How does a small protein grip a site that mixes exposed backbone, greasy side chains and positive charge? That is the problem posed by our target, a ferrous iron transporter FeoA-like domain-containing protein from Bacillota, where a strand runs among nonpolar patches, arginines and lysines. Our binder is a 72-residue minibinder. Every structure and binding outcome here is computed, and none is measured.

Target sequence: MRALPLNFLNVGEKGIIDTIVGGKKAAKRLIELGLNKGTQVEIVRNEGGRMIVALRGSKIAIGRGVAQKIMVNTVA

Starting binder: MSNAEEFLKKLLKFAKKQGYDTKEVEVFFYDFIKKLGSTPEKFFVFEDKEDEEDFLMFMLKLAEEWVKEQNQ

In silico complex, binder last:
Amino acid sequence: MRALPLNFLNVGEKGIIDTIVGGKKAAKRLIELGLNKGTQVEIVRNEGGRMIVALRGSKIAIGRGVAQKIMVNTVA
Amino acid sequence: MSNAEEFLKKLLKFAKKQGYDTKEVEVFFYDFIKKLGSTPEKFFVFEDKEDEEDFLMFMLKLAEEWVKEQNQ
């Protein structure tokens, strides 16, 4: 099983954050919001790769530039 | 002020620049946020200005579709 870009997941699916490919700037911002390795998120919306995910008590809208760089493992 | 309110301010400025009715866009935005569910906090994350403007244009297109639905 290999990690997939976040934007491959459909509404209602869950993923566990694996890595963020790209610069440390994007990774730092996501970690500050709680999207760090091992964190589970649920897909609320996926509109052309623009994502909204649920994490604990927050909804986080993620531009498609960022979303395609977040690698997740699916939850079976 | 939440990140969603900061985003709304950017969205309304962008909407005015693009020639959209800012009152309609604002009403749409609150409806959009309400439909995201019961969570109290909403955050917006973009890689850069280009990524943010892509999301802003997407929001304006959604607002336009929403307005058409209200006029049926």
């Amino acid at each position: 099983m290999r990690a997939l870009p976040l934007n491959f997941l459909n509404v209602g699916e869950k993923g566990i954050i694996d890595t963020i490919v790209g610069g440390k700037k994007a990774a730092k911002r996501l970690i500050e919001l709680g999207l760090n390795k091992g964190t589970q998120v649920e897909i609320v919306r996926n509109e052309g790769g623009r994502m909204i995910v649920a994490l604990r008590g927050s909804k986080i809208a993620i531009g498609r530039g960022v979303a395609q760089k977040i690698m997740v493992n699916t939850v079976a | 002020m939440s990140n969603a309110e900061e985003f709304l301010k950017k969205l309304l400025k962008f909407a005015k620049k693009q020639g959209y009715d800012t009152k309609e866009v604002e009403v749409f935005f609150y409806d959009f946020i309400k439909k995201l569910g019961s969570t109290p906090e909403k955050f917006f994350v973009f890689e850069d200005k280009e990524d943010e403007e892509d999301f802003l244009m997407f929001m304006l297109k959604l607002a336009e579709e929403w307005v058409k639905e209200q006029n049926q």

## Design 1: position 46

Problem: Imagine the starting binder with aspartate in place of Phe46. How does its affinity compare?

Solution: Predicted affinity is far lower. Phe46, on the binder's strand, rests against target Gly63, whereas the variant finds no reliable pose. A small, charged group probably cannot replace that nonpolar contact. The starting binder remains the current lead.

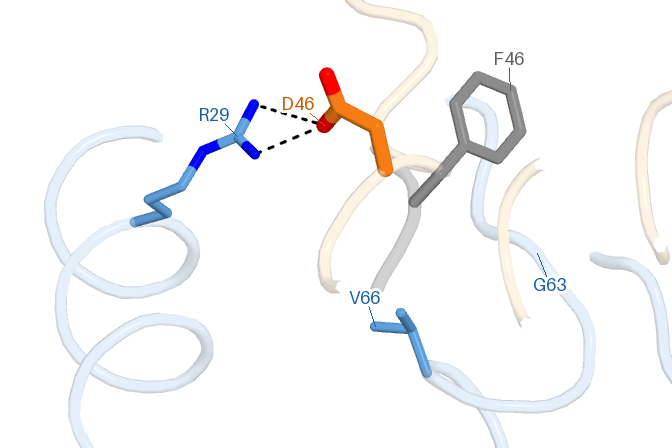
Aspartate (orange) in place of Phe46 (gray), with target Arg29, Gly63 and Val66 (blue). These views use one predicted model apiece and draw its polar contacts as dashes; the text follows the consensus of the predictions, so the two can differ.

## Design 2: position 44

Problem: Which way does arginine in place of Phe44 shift affinity?

Solution: Downward; predicted affinity drops steeply. This strand phenylalanine covers target Ala61, and with arginine the binder cannot be placed with confidence. Alanine's methyl group presumably offers nothing to compensate for burying a charge.

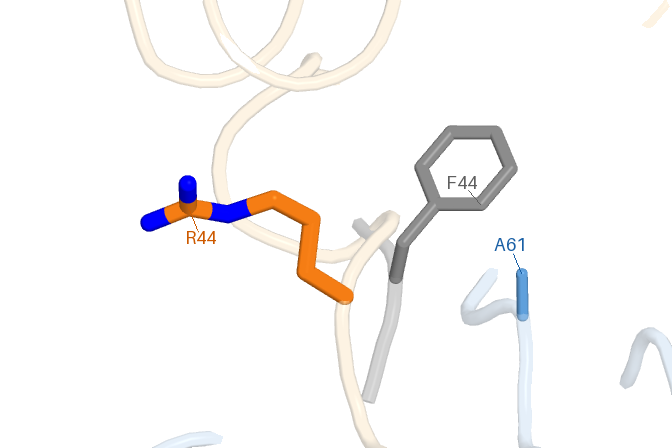
Arginine in place of Phe44, beside target Ala61.

## Design 3: positions 36, 41 and 46

Problem: Is the target bound less tightly with lysine in place of Leu36, aspartate in place of Glu41 and isoleucine in place of Phe46?

Solution: Yes, far less tightly, by prediction. In the current lead, Leu36 meets target Ile52, both Leu36 and Glu41 hydrogen-bond through their backbones to target Lys59, and Phe46 meets target Gly63. No dependable pose remains, and we cannot single out one edit.

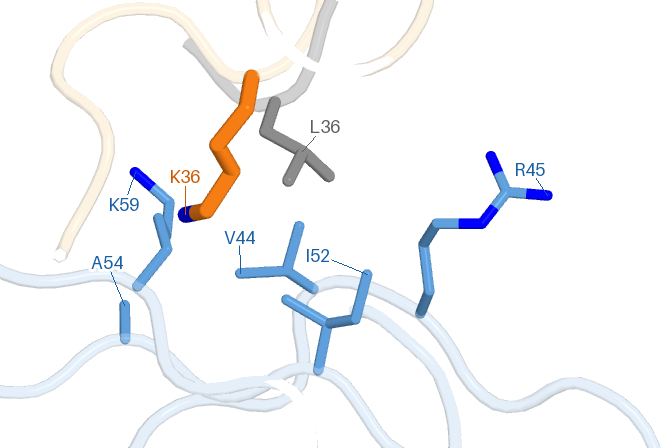
Lysine in place of Leu36, laid onto the earlier pose near target Ile52 and Lys59.

## Design 4: position 55

Problem: Suppose we have tryptophan in place of Phe55. Is this a poorer binder?

Solution: No, it is predicted to be a better one. Phe55, in the binder's third helix, lies against target Arg50 and Ala61. Tryptophan keeps both, reaches target Ile52 and hydrogen-bonds to the backbone of target Ile62, so its larger ring and NH group plausibly help. Binder Ser38, Pro40 and Phe43 also gain contacts along the target's strand. This becomes the current lead.

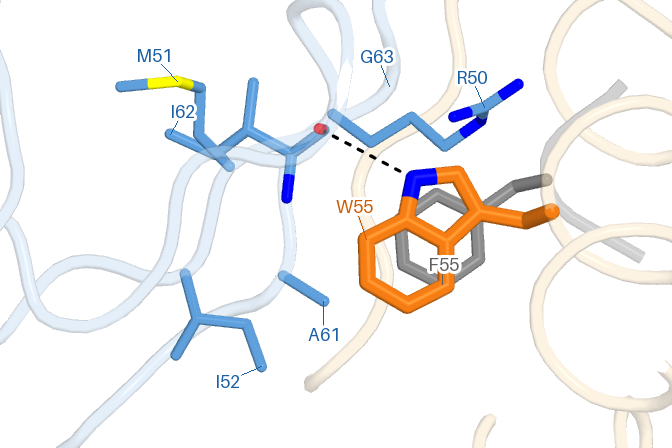
Tryptophan in place of Phe55, among target Arg50, Ile52, Ala61 and Ile62.

## Design 5: position 47

Problem: In what direction, if any, does tyrosine in place of Glu47 move binding?

Solution: Upward, in the prediction. This loop position gives up a salt bridge to target Lys69, and tyrosine only grazes target Gly63 and Val66. However, the pose shifts: binder Lys42 now pairs its backbone with target Lys59, Ser38 ceases to, and Phe44 meets target Ser58. The gain may owe more to this rearrangement than to the ring's own contacts. The edit is carried forward.

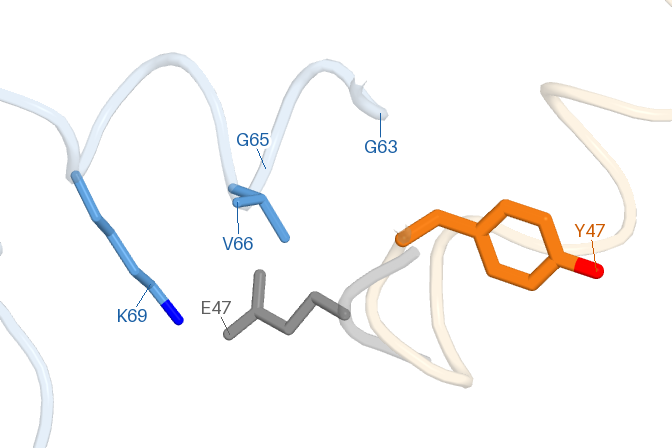
Tyrosine in place of Glu47, near target Gly63, Val66 and Lys69.

## Design 6: positions 45 and 54

Problem: Imagine isoleucine in place of Val45 and serine in place of Asp54. How does affinity compare with the current lead's?

Solution: Computed affinity is far lower. Isoleucine meets target Ala61 as valine does, but serine trades salt bridges with target Arg50 and Arg64 for a hydrogen bond to Arg50. The lost charge is a plausible cause, though the edits are not separated.

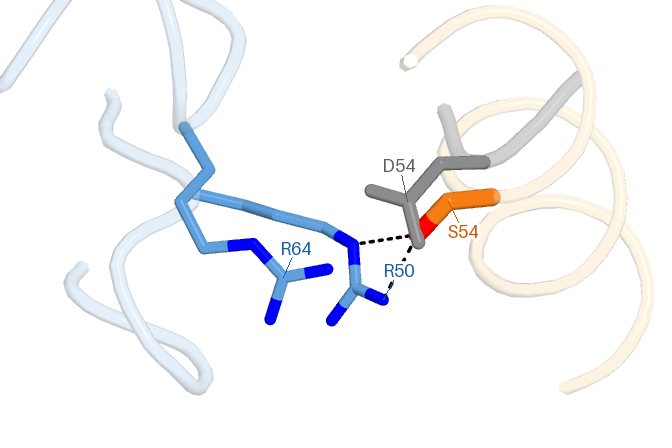
Serine in place of Asp54, with target Arg50 and Arg64.

## Design 7: position 51

Problem: Which way does asparagine in place of Asp51 shift affinity?

Solution: Sharply downward, as modelled. Asp51, in the third helix, hydrogen-bonds to the backbone of target Gly65, while asparagine merely brushes target Arg64 and Gly65. Binder Phe46 also loses target Val66. Since the side chains are similar in size, swapping a charged acceptor for a neutral amide probably matters in this setting.

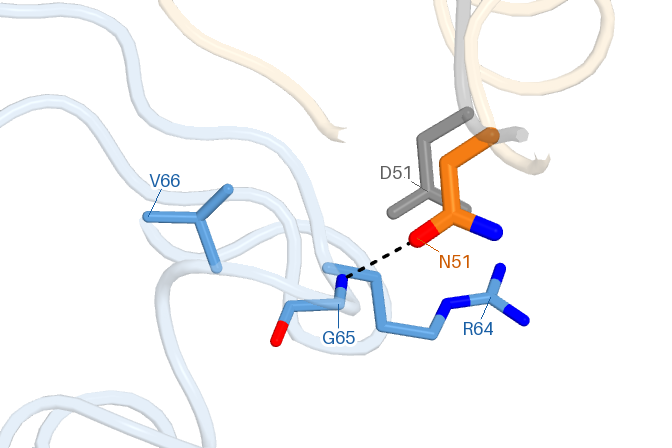
Asparagine in place of Asp51, beside target Arg64, Gly65 and Val66.

## Design 8: position 42

Problem: Is the target held less tightly with glutamate in place of Lys42?

Solution: Yes, predicted binding is much weaker. Lys42, in the loop before the binder's strand, pairs with target Lys59, and the variant has no convincing pose. That bond uses only backbone atoms, so the contacts do not explain why reversing the charge costs so much.

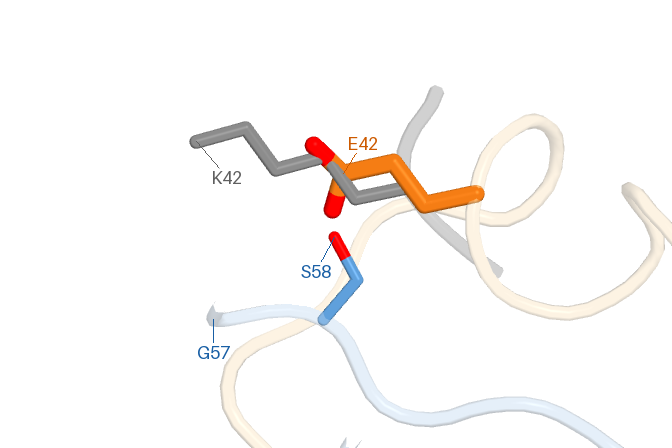
Glutamate in place of Lys42, near target Gly57 and Ser58.

## Design 9: positions 21 and 59

Problem: Suppose we have serine in place of Asp21 and tryptophan in place of Met59. Does the binder become poorer?

Solution: No, it is predicted to improve. Loop position 21 has no lasting target contact either way. In the third helix, tryptophan just reaches target Ala61, where methionine makes no stable contact. Binder Phe32 gains target Arg45, while Ser38, Val45 and Phe46 lose some packing. These changes offer no clear explanation, and both edits join the current lead.

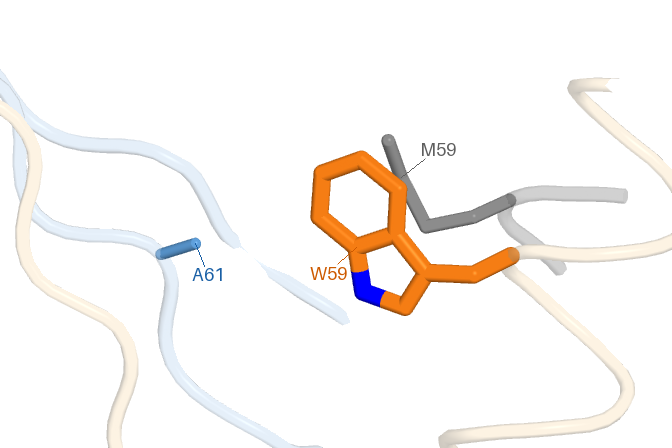
Tryptophan in place of Met59, near target Ala61.

## Design 10: positions 32, 51 and 54

Problem: Where does binding go with isoleucine in place of Phe32, arginine in place of Asp51 and glutamine in place of Asp54?

Solution: Far downward, by prediction. Phe32's packing against target Arg45 and Ile52, Asp51's hydrogen bond and Asp54's salt bridges are all at stake, and no trustworthy pose emerges. Removing acids and adding a positive charge near target arginines may be unfavorable, but no edit is isolated.

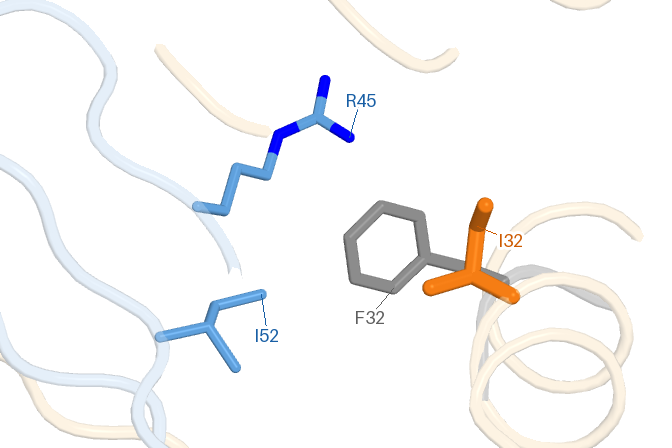
Isoleucine in place of Phe32, laid onto the earlier pose beside target Arg45 and Ile52.

## Design 11: positions 32, 51 and 55

Problem: Imagine tryptophan in place of Phe32, glutamate in place of Asp51 and phenylalanine in place of Trp55. How does affinity compare?

Solution: It is predicted to be much lower. Yet Trp32 still meets target Arg45 and Ile52, Glu51 still bonds to target Gly65, and Phe55 loses only target Ala61. Such similar contacts do not account for so large a drop.

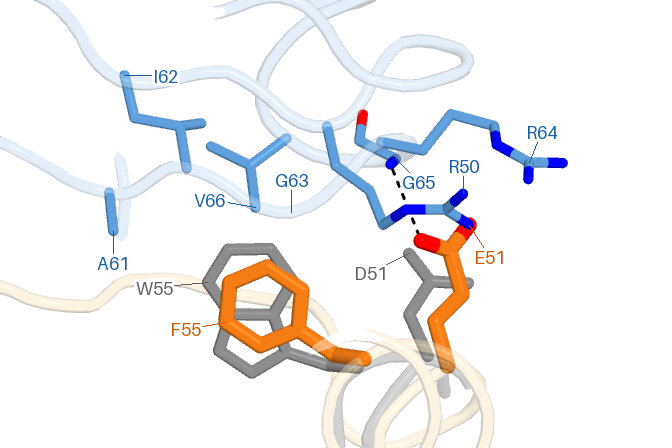
Phenylalanine in place of Trp55 and glutamate in place of Asp51, with target Arg50, Ala61 and Gly65.

## Design 12: position 45

Problem: Which way does tryptophan in place of Val45 shift affinity?

Solution: Downward; computed affinity falls a long way. Valine on the strand only skims target Ala61, while tryptophan presses against it, and binder Phe43 and Phe46 gain contacts too. The bulk may strain the strand's fit, although the contacts themselves reveal no penalty.

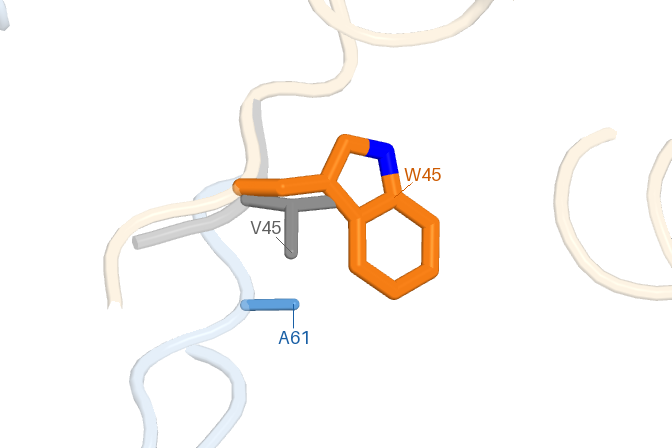
Tryptophan in place of Val45, beside target Ala61.

## Design 13: positions 32 and 54

Problem: Is the target bound less tightly with glutamine in place of both Phe32 and Asp54?

Solution: Yes, less tightly, as modelled. Gln32 loses target Ile52 and scarcely reaches target Arg45. Gln54 forfeits the salt bridges, and binder Asp51 lets go of target Gly65. Lost packing and lost charge pairing could both contribute.

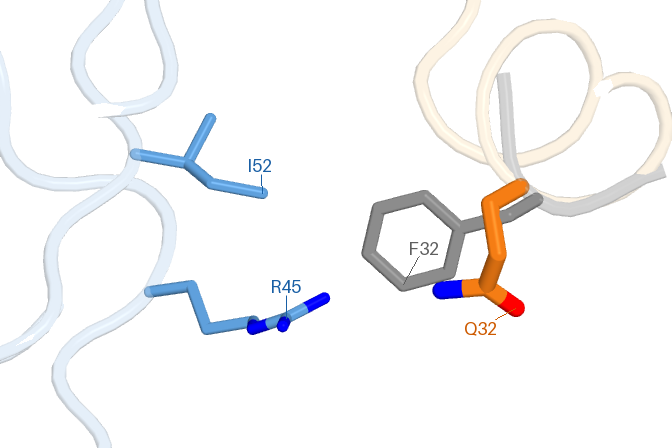
Glutamine in place of Phe32, near target Arg45 and Ile52.

## Design 14: positions 32, 42 and 47

Problem: Suppose we have valine in place of Phe32, glycine in place of Lys42 and tryptophan in place of Tyr47. Is the binder poorer?

Solution: Yes, far poorer in the prediction. Gly42 keeps the backbone bond to target Lys59, and Trp47 touches as lightly as tyrosine, but Val32 loses steady contact with the target. That gap is one suspect, and glycine's flexibility is another.

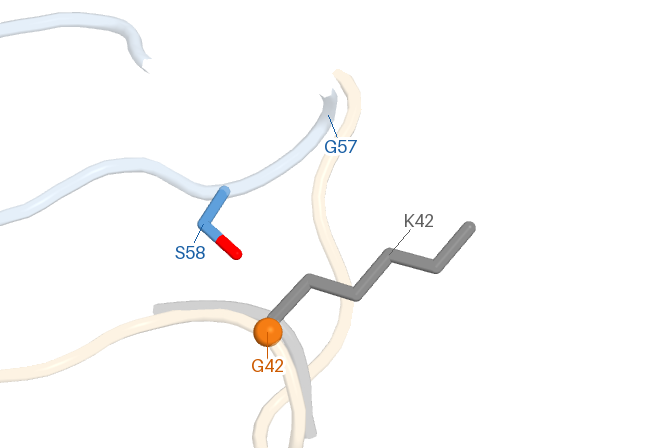
Glycine in place of Lys42, near target Gly57 and Ser58.

## Design 15: position 55

Problem: In what direction, if any, does phenylalanine in place of Trp55 move binding?

Solution: Predicted binding stays about where it is. Both rings lie against target Arg50, Ala61, Ile62 and Gly63, so tryptophan's extra size seems dispensable in this pose. The drop in design 11 therefore probably involves its other edits. The current lead keeps Trp55.

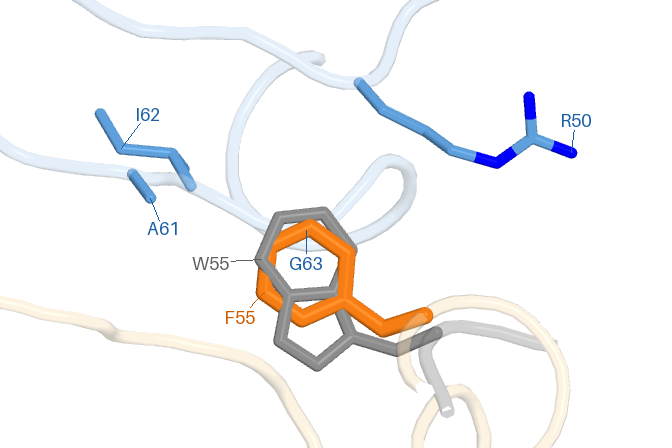
Phenylalanine in place of Trp55, among target Arg50, Ala61, Ile62 and Gly63.

## Design 16: position 32

Problem: Imagine a binder differing from the current lead only by leucine in place of Phe32. How does its affinity compare?

Solution: Expected affinity is lower. From the second helix, phenylalanine spans target Arg45 and Ile52, whereas leucine only brushes Arg45. Binder Leu62 picks up that arginine without making good the loss. Being nonpolar appears insufficient here; the ring's reach and flat face probably count.

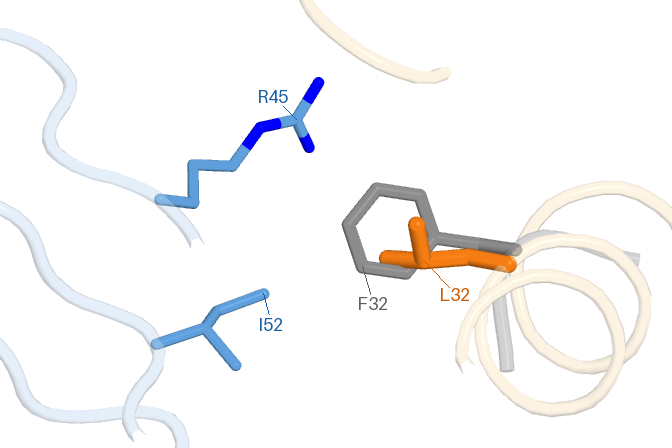
Leucine in place of Phe32, beside target Arg45 and Ile52.

## Design 17: positions 35, 47 and 55

Problem: Which way does affinity shift with glutamate in place of Lys35, phenylalanine in place of Tyr47 and tyrosine in place of Trp55?

Solution: Upward; affinity is predicted to rise. Position 35 still makes no lasting contact, and Phe47 grazes the same residues as tyrosine. Tyr55 keeps only target Arg50 and Gly63. Binder Val45 regains target Ala61, while Asp54 loses its bridge to target Arg64. Glutamate might suit this positively charged site from a distance, but the contacts leave the gain unexplained. All three edits enter the current lead.

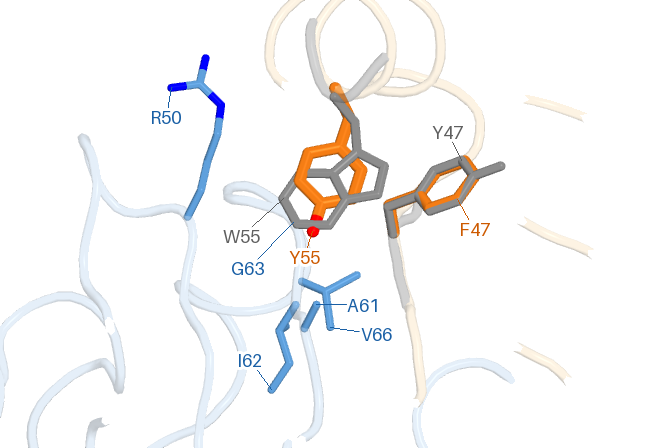
Tyrosine in place of Trp55 and phenylalanine in place of Tyr47, with target Arg50, Gly63 and Val66.

## Design 18: positions 46 and 51

Problem: Is the target held less tightly with leucine in place of Phe46 and serine in place of Asp51?

Solution: No, about equally tightly, by prediction. Leucine loses target Arg29 but keeps target Leu30, Leu33 and Ile60, along with the backbone bonds to target Ala61 and Gly63. Serine drops the bond to target Gly65, and binder Asp48 loses its salt bridge to target Lys69. Asp51's bond is thus dispensable in this combination, so its loss may not fully explain design 7. Neither edit is kept.

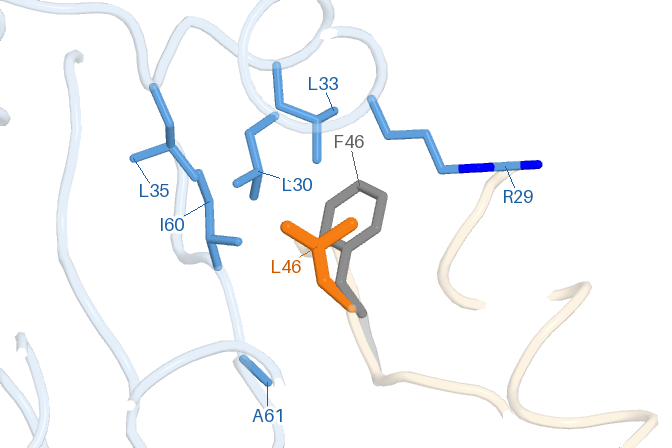
Leucine in place of Phe46, among target Arg29, Leu30, Leu33 and Ile60.

## Design 19: positions 32 and 36

Problem: Suppose we have glycine in place of Phe32 and tyrosine in place of Leu36. Is this a poorer binder?

Solution: Yes, a much poorer one, as computed. Tyr36 keeps target Ile52 and leans on target Lys59, but Gly32 holds nothing. Binder Phe43 and Asp54 gain contacts, while Lys42 loses its backbone bond and Phe44 loses target Leu33 and Ser58. Glycine removes the ring and may loosen the helix, though tyrosine could share the blame.

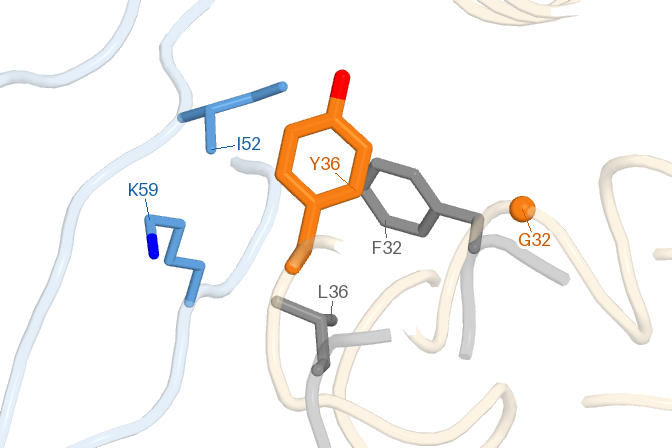
Tyrosine in place of Leu36 and glycine in place of Phe32, with the old binder laid onto the new pose near target Ile52 and Lys59.

## What the target asks of a binder

The best overall is design 17: MSNAEEFLKKLLKFAKKQGYSTKEVEVFFYDFIKELGSTPEKFFVFFDKEDEEDYLMFWLKLAEEWVKEQNQ

It carries Ser21, Glu35, Phe47, Tyr55 and Trp59, and is predicted to bind far better than the starting binder, with a confidently modelled interface.

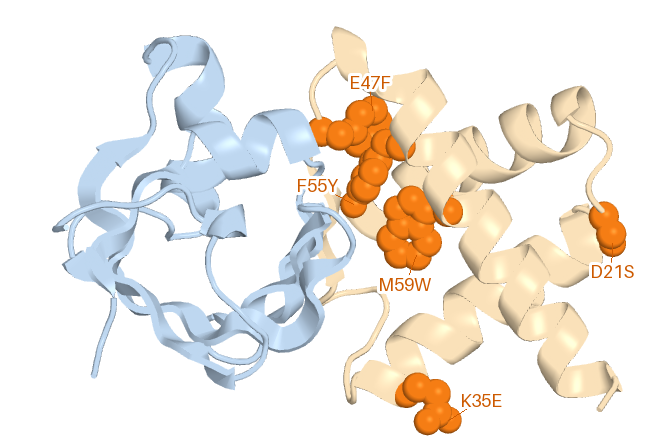
The final complex, with the target pale blue, the binder pale orange and side chains that differ from the start as orange spheres.

The predictions favor a binder strand that pairs with the backbone of target Lys59, Ala61 and Gly63. Binder Lys42, Phe44 and Phe46 supply those bonds, one residue along from the starting arrangement. The two rings also cover nonpolar target residues, including Leu33 and Ile60. Leucine can serve at position 46, at least alongside Ser51, and position 45 does best with its small valine.

Around the strand, the predictions favor phenylalanine at 32 and leucine at 36 against target Ile52, with aromatic rings at 55 and 58 against target Arg50. They also prefer tyrosine or phenylalanine at 47, despite its light contact. Aspartates at 51 and 54 are the safer choices, although Asp51 is replaceable in one combination and Asp54 is never edited alone.

They disfavor charge at 44 or 46, glutamate at 42, tryptophan at 45, asparagine at 51 and smaller side chains at 32. At this site, added contacts alone do not ensure better predicted binding.